User: The target is a DUF218 domain-containing protein from Acetobacter: MSALPVIIFGAALNPDGSPSVALLNRVHSALVFGAAHGPVVYIPTGGVPQNGQTEADVMAFCMLKAGVAPDTILPEPTAGDTFDSAVVCTRLLRQAGYSAAQPIAVVSSPLHLPRCVLLMRLAGWKVQAVPFLRAQPHVPNMRKKLLRIAHECLALPWDALLVLGWRIVRR

The starting design is a 68-residue minibinder: LAGFFTPEDVEEFKRIGREQMRNHERRLRRAEAEFGPGSPEAAYVRFLLESYREKYRLVLRLFNGAED

Computed backbone of the complex, before any changes:
């Protein structure tokens, strides 16, 4: 396998379904990474609808507008959460002939990235984290940062146990 | 931490928690459909749902109570 999979985890869309700043920055980070590496295949993942659109579809559209070749984009528009993304993306990669011997790259926002990396590693992949870059301005908010950290800490142990249970059932 | 979080911050945390609860419920329904409601797989997912619900409620009460 010559193309490096680049999984881009979805971020909440704006209420009108347009891409949020976080989503745009994840796409930007992925595209900068892909341009600096050999052949890549982008896997935008996230299927939670907002105003009729999913994160994966919105990210794929942003990539197409940026000039990314359509045959290098493999959208995953069904995952309902980070755990689903890990499971469904693993199935997609295995069906495409990828094995755990080949590394994958993972893209997310900084506070969410540790959970994304952990879940993909528990799913059996050799994971390379992609540096996060901001194409859009970001205004820090310590209260929201702390709430995000609290959420990530609360979610991580259960998601880890879910992936481990899935691995046991799926072998 | 009293007064540090606005009512909007607390509602956002509640919204995220409800979303996670729906995700766990969906996972349980999928496990029940695939393996059967009495299966060990469904029981495992049910245990995780129930334990998450307990921890979430505890964190939420600490959020509200500790901020007083």

How does it sit on the target?

Model: Every structure and effect on binding here is computed, not measured. Two binder helices lie against a mostly helical surface, whose residues are all numbered 80 or above. The binder's Phe4, Phe5 and Phe13 cover the stretch from Arg143 to Ala150. Further along the first helix, Arg26, Arg27 and Arg30 form salt bridges with an acidic patch made of Asp81, Asp84 and Asp159. The second helix lies over the target's Leu154, Trp158 and Leu161.

User: What does Ile16Leu do in the first helix?

Model: Predicted binding is much stronger, and this mutant becomes the parent, the design that further substitutions build on. Both side chains touch the target's His151, but the binder's Gln20 now leaves His151 to hydrogen-bond with Asp159, and Arg26 reaches Gly80. Leucine suits helices better than β-branched isoleucine, which may help this one settle.

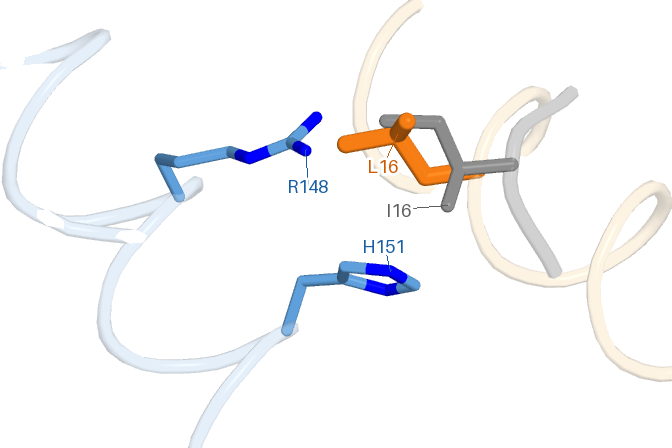
Ile16Leu beside Arg148 and His151, with the old side chain gray, the new one orange and target residues blue. Here and below, any dashes link polar atoms that lie close in one sampled model; a bond that most other predictions lack is treated as absent in the text.

User: What about His24Leu with Arg26Glu?

Model: The calculation strongly disfavors the pair and finds no reliable bound arrangement. In the parent, His24 rests on the target's Trp158, while Arg26 pairs with Asp81 and Asp84. Glutamate would plausibly repel those aspartates, though the two effects cannot be separated.

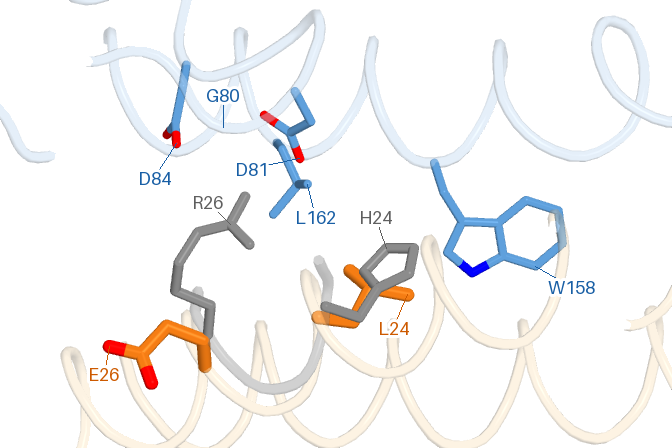
Arg26Glu and His24Leu with the target's Gly80, Asp81, Asp84, Trp158 and Leu162.

User: And Phe13Leu with Ser51Pro?

Model: Predicted binding is far weaker, and the binder's placement is uncertain. The parent's Phe13 spans the target's Leu147, Ala150 and His151, and Ser51 hydrogen-bonds to Trp158. Leucine offers less surface and proline may distort the second helix, so either could be responsible.

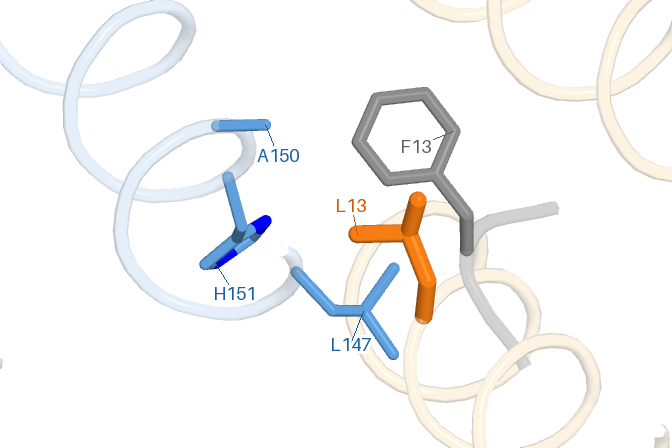
Phe13Leu with the target's Leu147, Ala150 and His151.

User: How does Asn23Glu fare?

Model: It is heavily disfavored by the calculation. Neutral asparagine lies against the target's Asp81, whereas glutamate brings negative charge near both Asp81 and Asp84, suggesting repulsion. The binder also loses Arg26's salt bridge to Asp81 and His24's contact with Trp158.

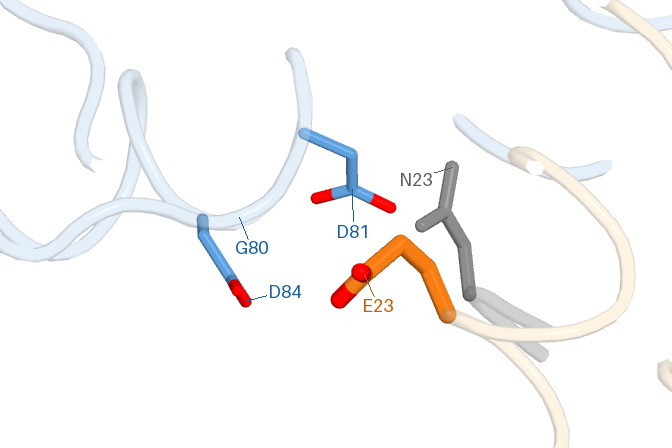
Asn23Glu with the target's Gly80, Asp81 and Asp84.

User: What happens with Phe5Ile and Tyr56Leu?

Model: Predicted binding is weaker. In the binder's opening loop, Ile5 fails to keep phenylalanine's contacts with the target's Arg143 and Leu147, and neighboring Phe4 leaves Leu146. Leu56 still meets Leu154. The visible losses are in the loop, but either substitution may contribute.

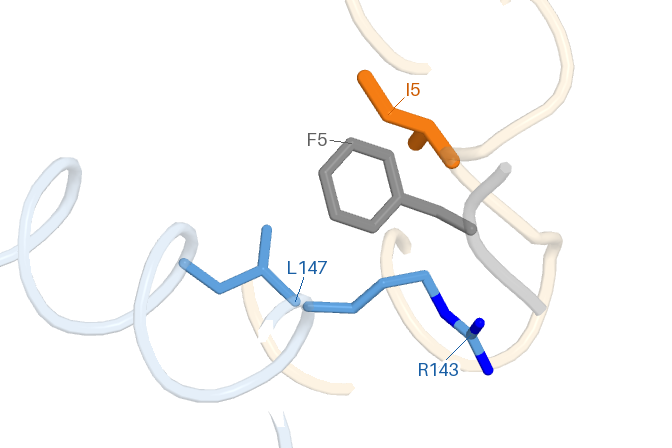
Phe5Ile with the target's Arg143 and Leu147.

User: What about Arg27His?

Model: The calculation favors it, so it becomes the parent. Histidine trades salt bridges with the target's Asp81 and Asp159 for a hydrogen bond to Asp81, while staying against Phe83 and Leu162. The binder's His24 now also reaches Leu162. A compact ring may fit this partly hydrophobic spot well enough to outweigh the lost charge pairing.

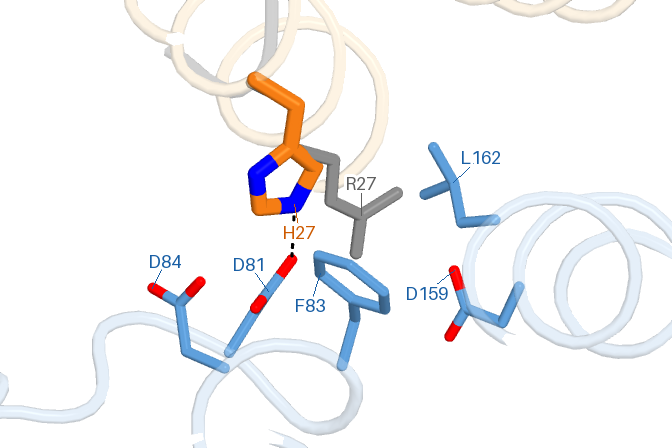
Arg27His with the target's Asp81, Phe83, Asp84, Asp159 and Leu162.

User: And Leu16Tyr together with Asn23Glu?

Model: This mutant is predicted to bind far more weakly. Tyr16 keeps leucine's contact with the target's His151 but not with Arg148, and Glu23 again puts like charge beside Asp81. Asn23Glu was costly alone, so tyrosine's share is unclear.

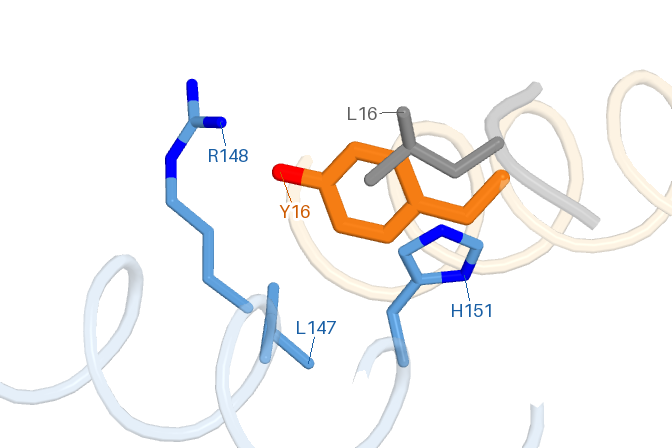
Leu16Tyr with the target's Leu147, Arg148 and His151.

User: What does Asn23Tyr do?

Model: It greatly weakens predicted binding. Tyrosine touches the target's Gly80 as well as Asp81, but the binder's His24 and His27 both leave Leu162, and Ser51 loses its hydrogen bond to Trp158. The bulky ring may nudge the binder out of position.

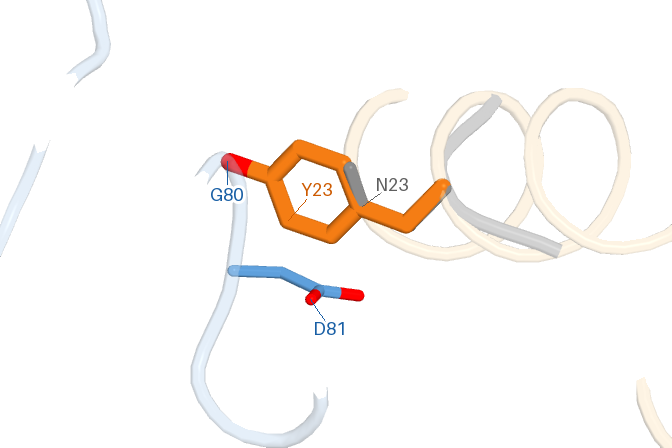
Asn23Tyr with the target's Gly80 and Asp81.

User: How about Phe5His?

Model: Predicted binding is about the same, and the parent stays. Histidine only grazes the target's Arg143, where phenylalanine lies against both Arg143 and Leu147. A new salt bridge from the binder's Glu12 to Arg148 may compensate.

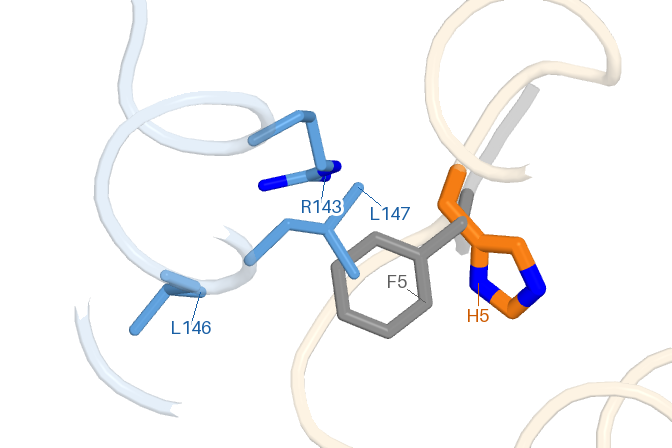
Phe5His with the target's Arg143, Leu146 and Leu147.

User: What about Tyr52Phe with Lys55Ser, in the second helix?

Model: The pair is favored by the calculation and joins the parent. Phe52 keeps tyrosine's contacts with the target's Leu154 and Trp158, Ser55 touches Trp158 as lysine does, and the binder's Tyr56 gains a hydrogen bond to His151. Shedding a hydroxyl and a long charged chain may suit this hydrophobic surface, but neither substitution can be credited alone.

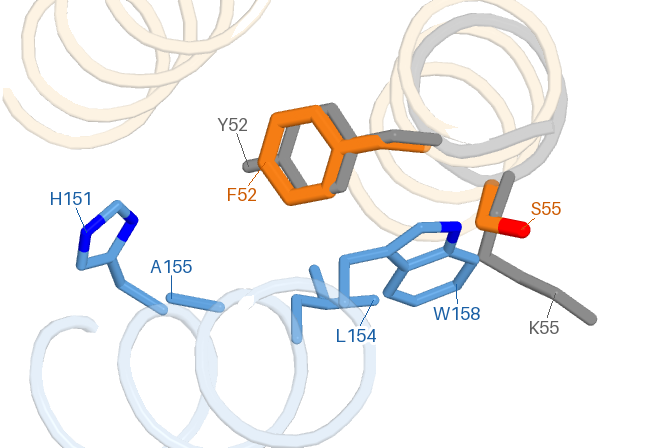
Tyr52Phe and Lys55Ser with the target's His151, Leu154, Ala155 and Trp158.

User: And Phe4Tyr?

Model: The calculation shows no real preference, so Phe4 is kept. Tyrosine stays against the target's Arg143 and adds a contact with Leu146, without evident benefit.

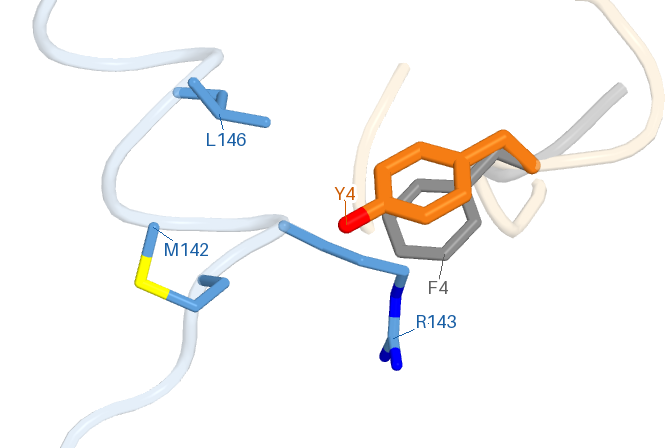
Phe4Tyr with the target's Met142, Arg143 and Leu146.

User: How does Arg30Lys fare?

Model: Predicted binding is essentially unchanged, and Arg30 remains. Its salt bridge with the target's Asp84 gives way to a glancing contact from lysine, suggesting that this bridge contributes little.

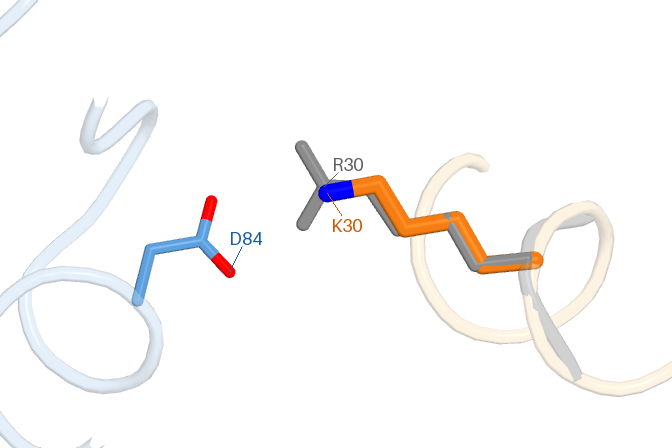
Arg30Lys with the target's Asp84.

User: What does Phe4Val do?

Model: It leaves predicted binding about level and is not carried forward. Valine hardly reaches the target's Arg143, on which phenylalanine rests, so a ring seems dispensable at this loop position.

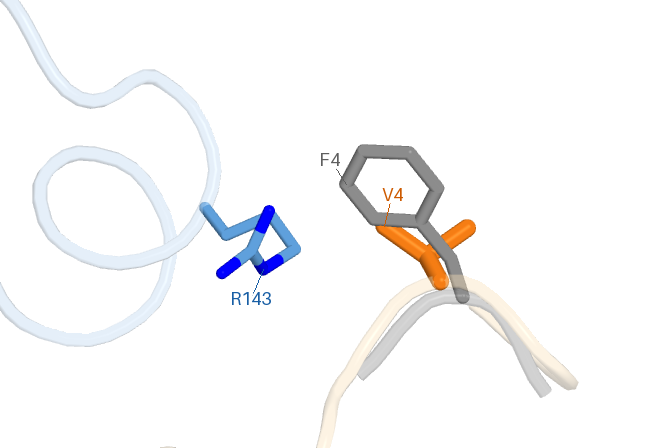
Phe4Val with the target's Arg143.

User: What about Asn23Ile with Tyr56His?

Model: Together they are strongly disfavored by the calculation. Ile23 still touches the target's Asp81, but offers that charge no polar group. His56 stays on Leu154 without tyrosine's hydrogen bond to His151, and the binder's Gln20 loses its bond to Asp159. Poorer polar pairing at either site could explain the result.

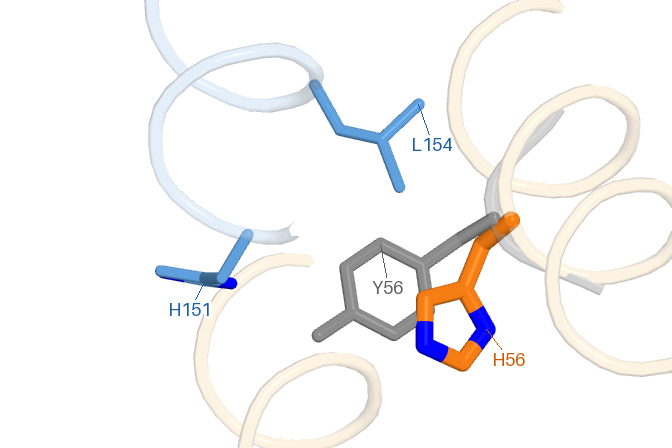
Tyr56His with the target's His151 and Leu154.

User: And Leu16Thr with Val59Arg?

Model: Predicted binding is much weaker, and the binder shifts on the target. Thr16 only brushes His151, Arg59 gives up valine's contact with Leu154, and the binder's Phe13 comes away from Leu147 and Ala150. Both substitutions replace hydrophobic side chains with polar ones, which probably loosens this region, though their separate costs are unknown.

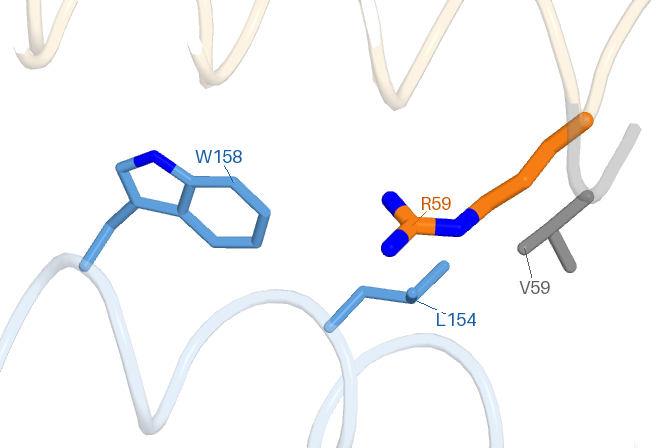
Val59Arg with the target's Leu154 and Trp158.

User: How about Asn23Asp?

Model: The calculation disfavors it. Aspartate keeps the contact with the target's Asp81, while the binder's His24 loses Trp158. Because aspartate is nearly the same shape as asparagine, charge repulsion is the likely cause.

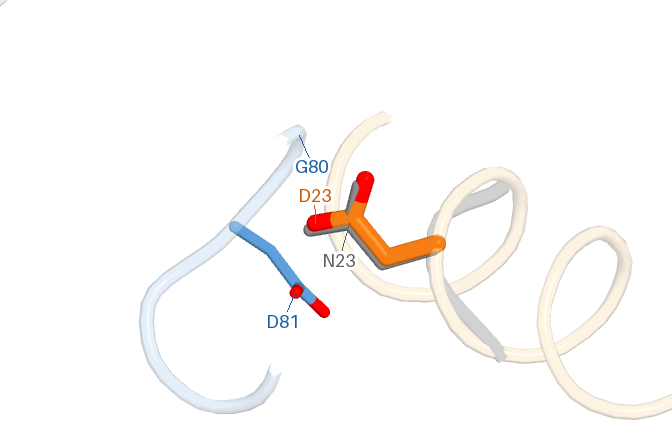
Asn23Asp with the target's Gly80 and Asp81.

User: What happens with Phe13Asn and Leu16Ser?

Model: Binding is predicted to be far weaker. Asn13 touches the target's Leu147 but loses Ala150 and His151. Ser16 and Gln20 form hydrogen bonds to His151, while those from Gln20 to Asp159 and Tyr56 to His151 disappear. The new polar contacts apparently cannot replace the hydrophobic cover that the pair removes.

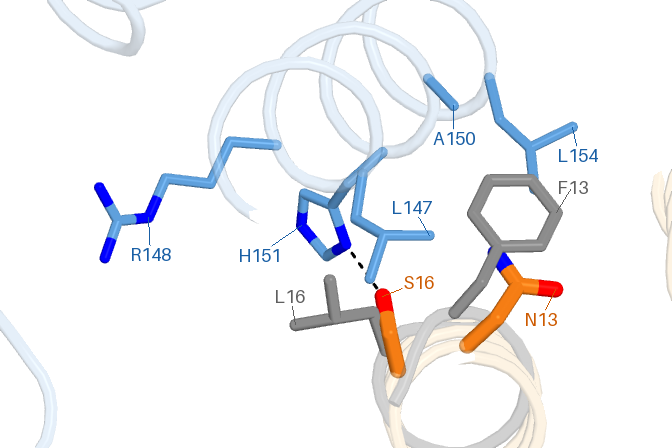
Phe13Asn and Leu16Ser with the target's Leu147, Arg148, Ala150, His151 and Leu154.

User: Which design ranks best overall?

Model: The one carrying Ile16Leu, Arg27His, Tyr52Phe and Lys55Ser, which has a confidently modelled interface and much stronger predicted binding than the start: LAGFFTPEDVEEFKRLGREQMRNHERHLRRAEAEFGPGSPEAAYVRFLLESFRESYRLVLRLFNGAED

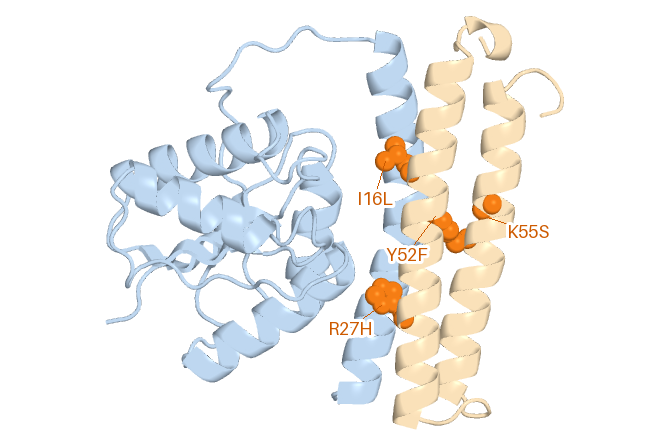
The final complex, with the target pale blue, the binder pale orange and side chains that differ from the start as orange spheres.

User: What does this target want from a binder?

Model: The predictions favor hydrophobic cover along the target's helical surface from Leu147 to Leu162. The binder supplies it with Phe13, Leu16 and Phe63 around Leu147, Ala150 and His151, and with Leu48, Phe52 and Val59 around Leu154 and Trp158. Leucine is much preferred to isoleucine at position 16, and Phe52 with a small Ser55 is favored as a pair. Hydrogen bonds from Gln20, Ser51 and Tyr56 accompany this packing.

At the acidic patch, the favored arrangement is a small, neutral Asn23, a positive Arg26 and histidine rather than arginine at position 27. Binder positions 4 and 30 tolerate the substitutions tried, and position 5 accepts histidine.

The clearest things to avoid are negative charge or a bulky ring at position 23. With less certainty, since they appear only in paired substitutions, the predictions also argue against an acid at 26, proline at 51, and smaller or more polar side chains at 13, 16, 56 and 59.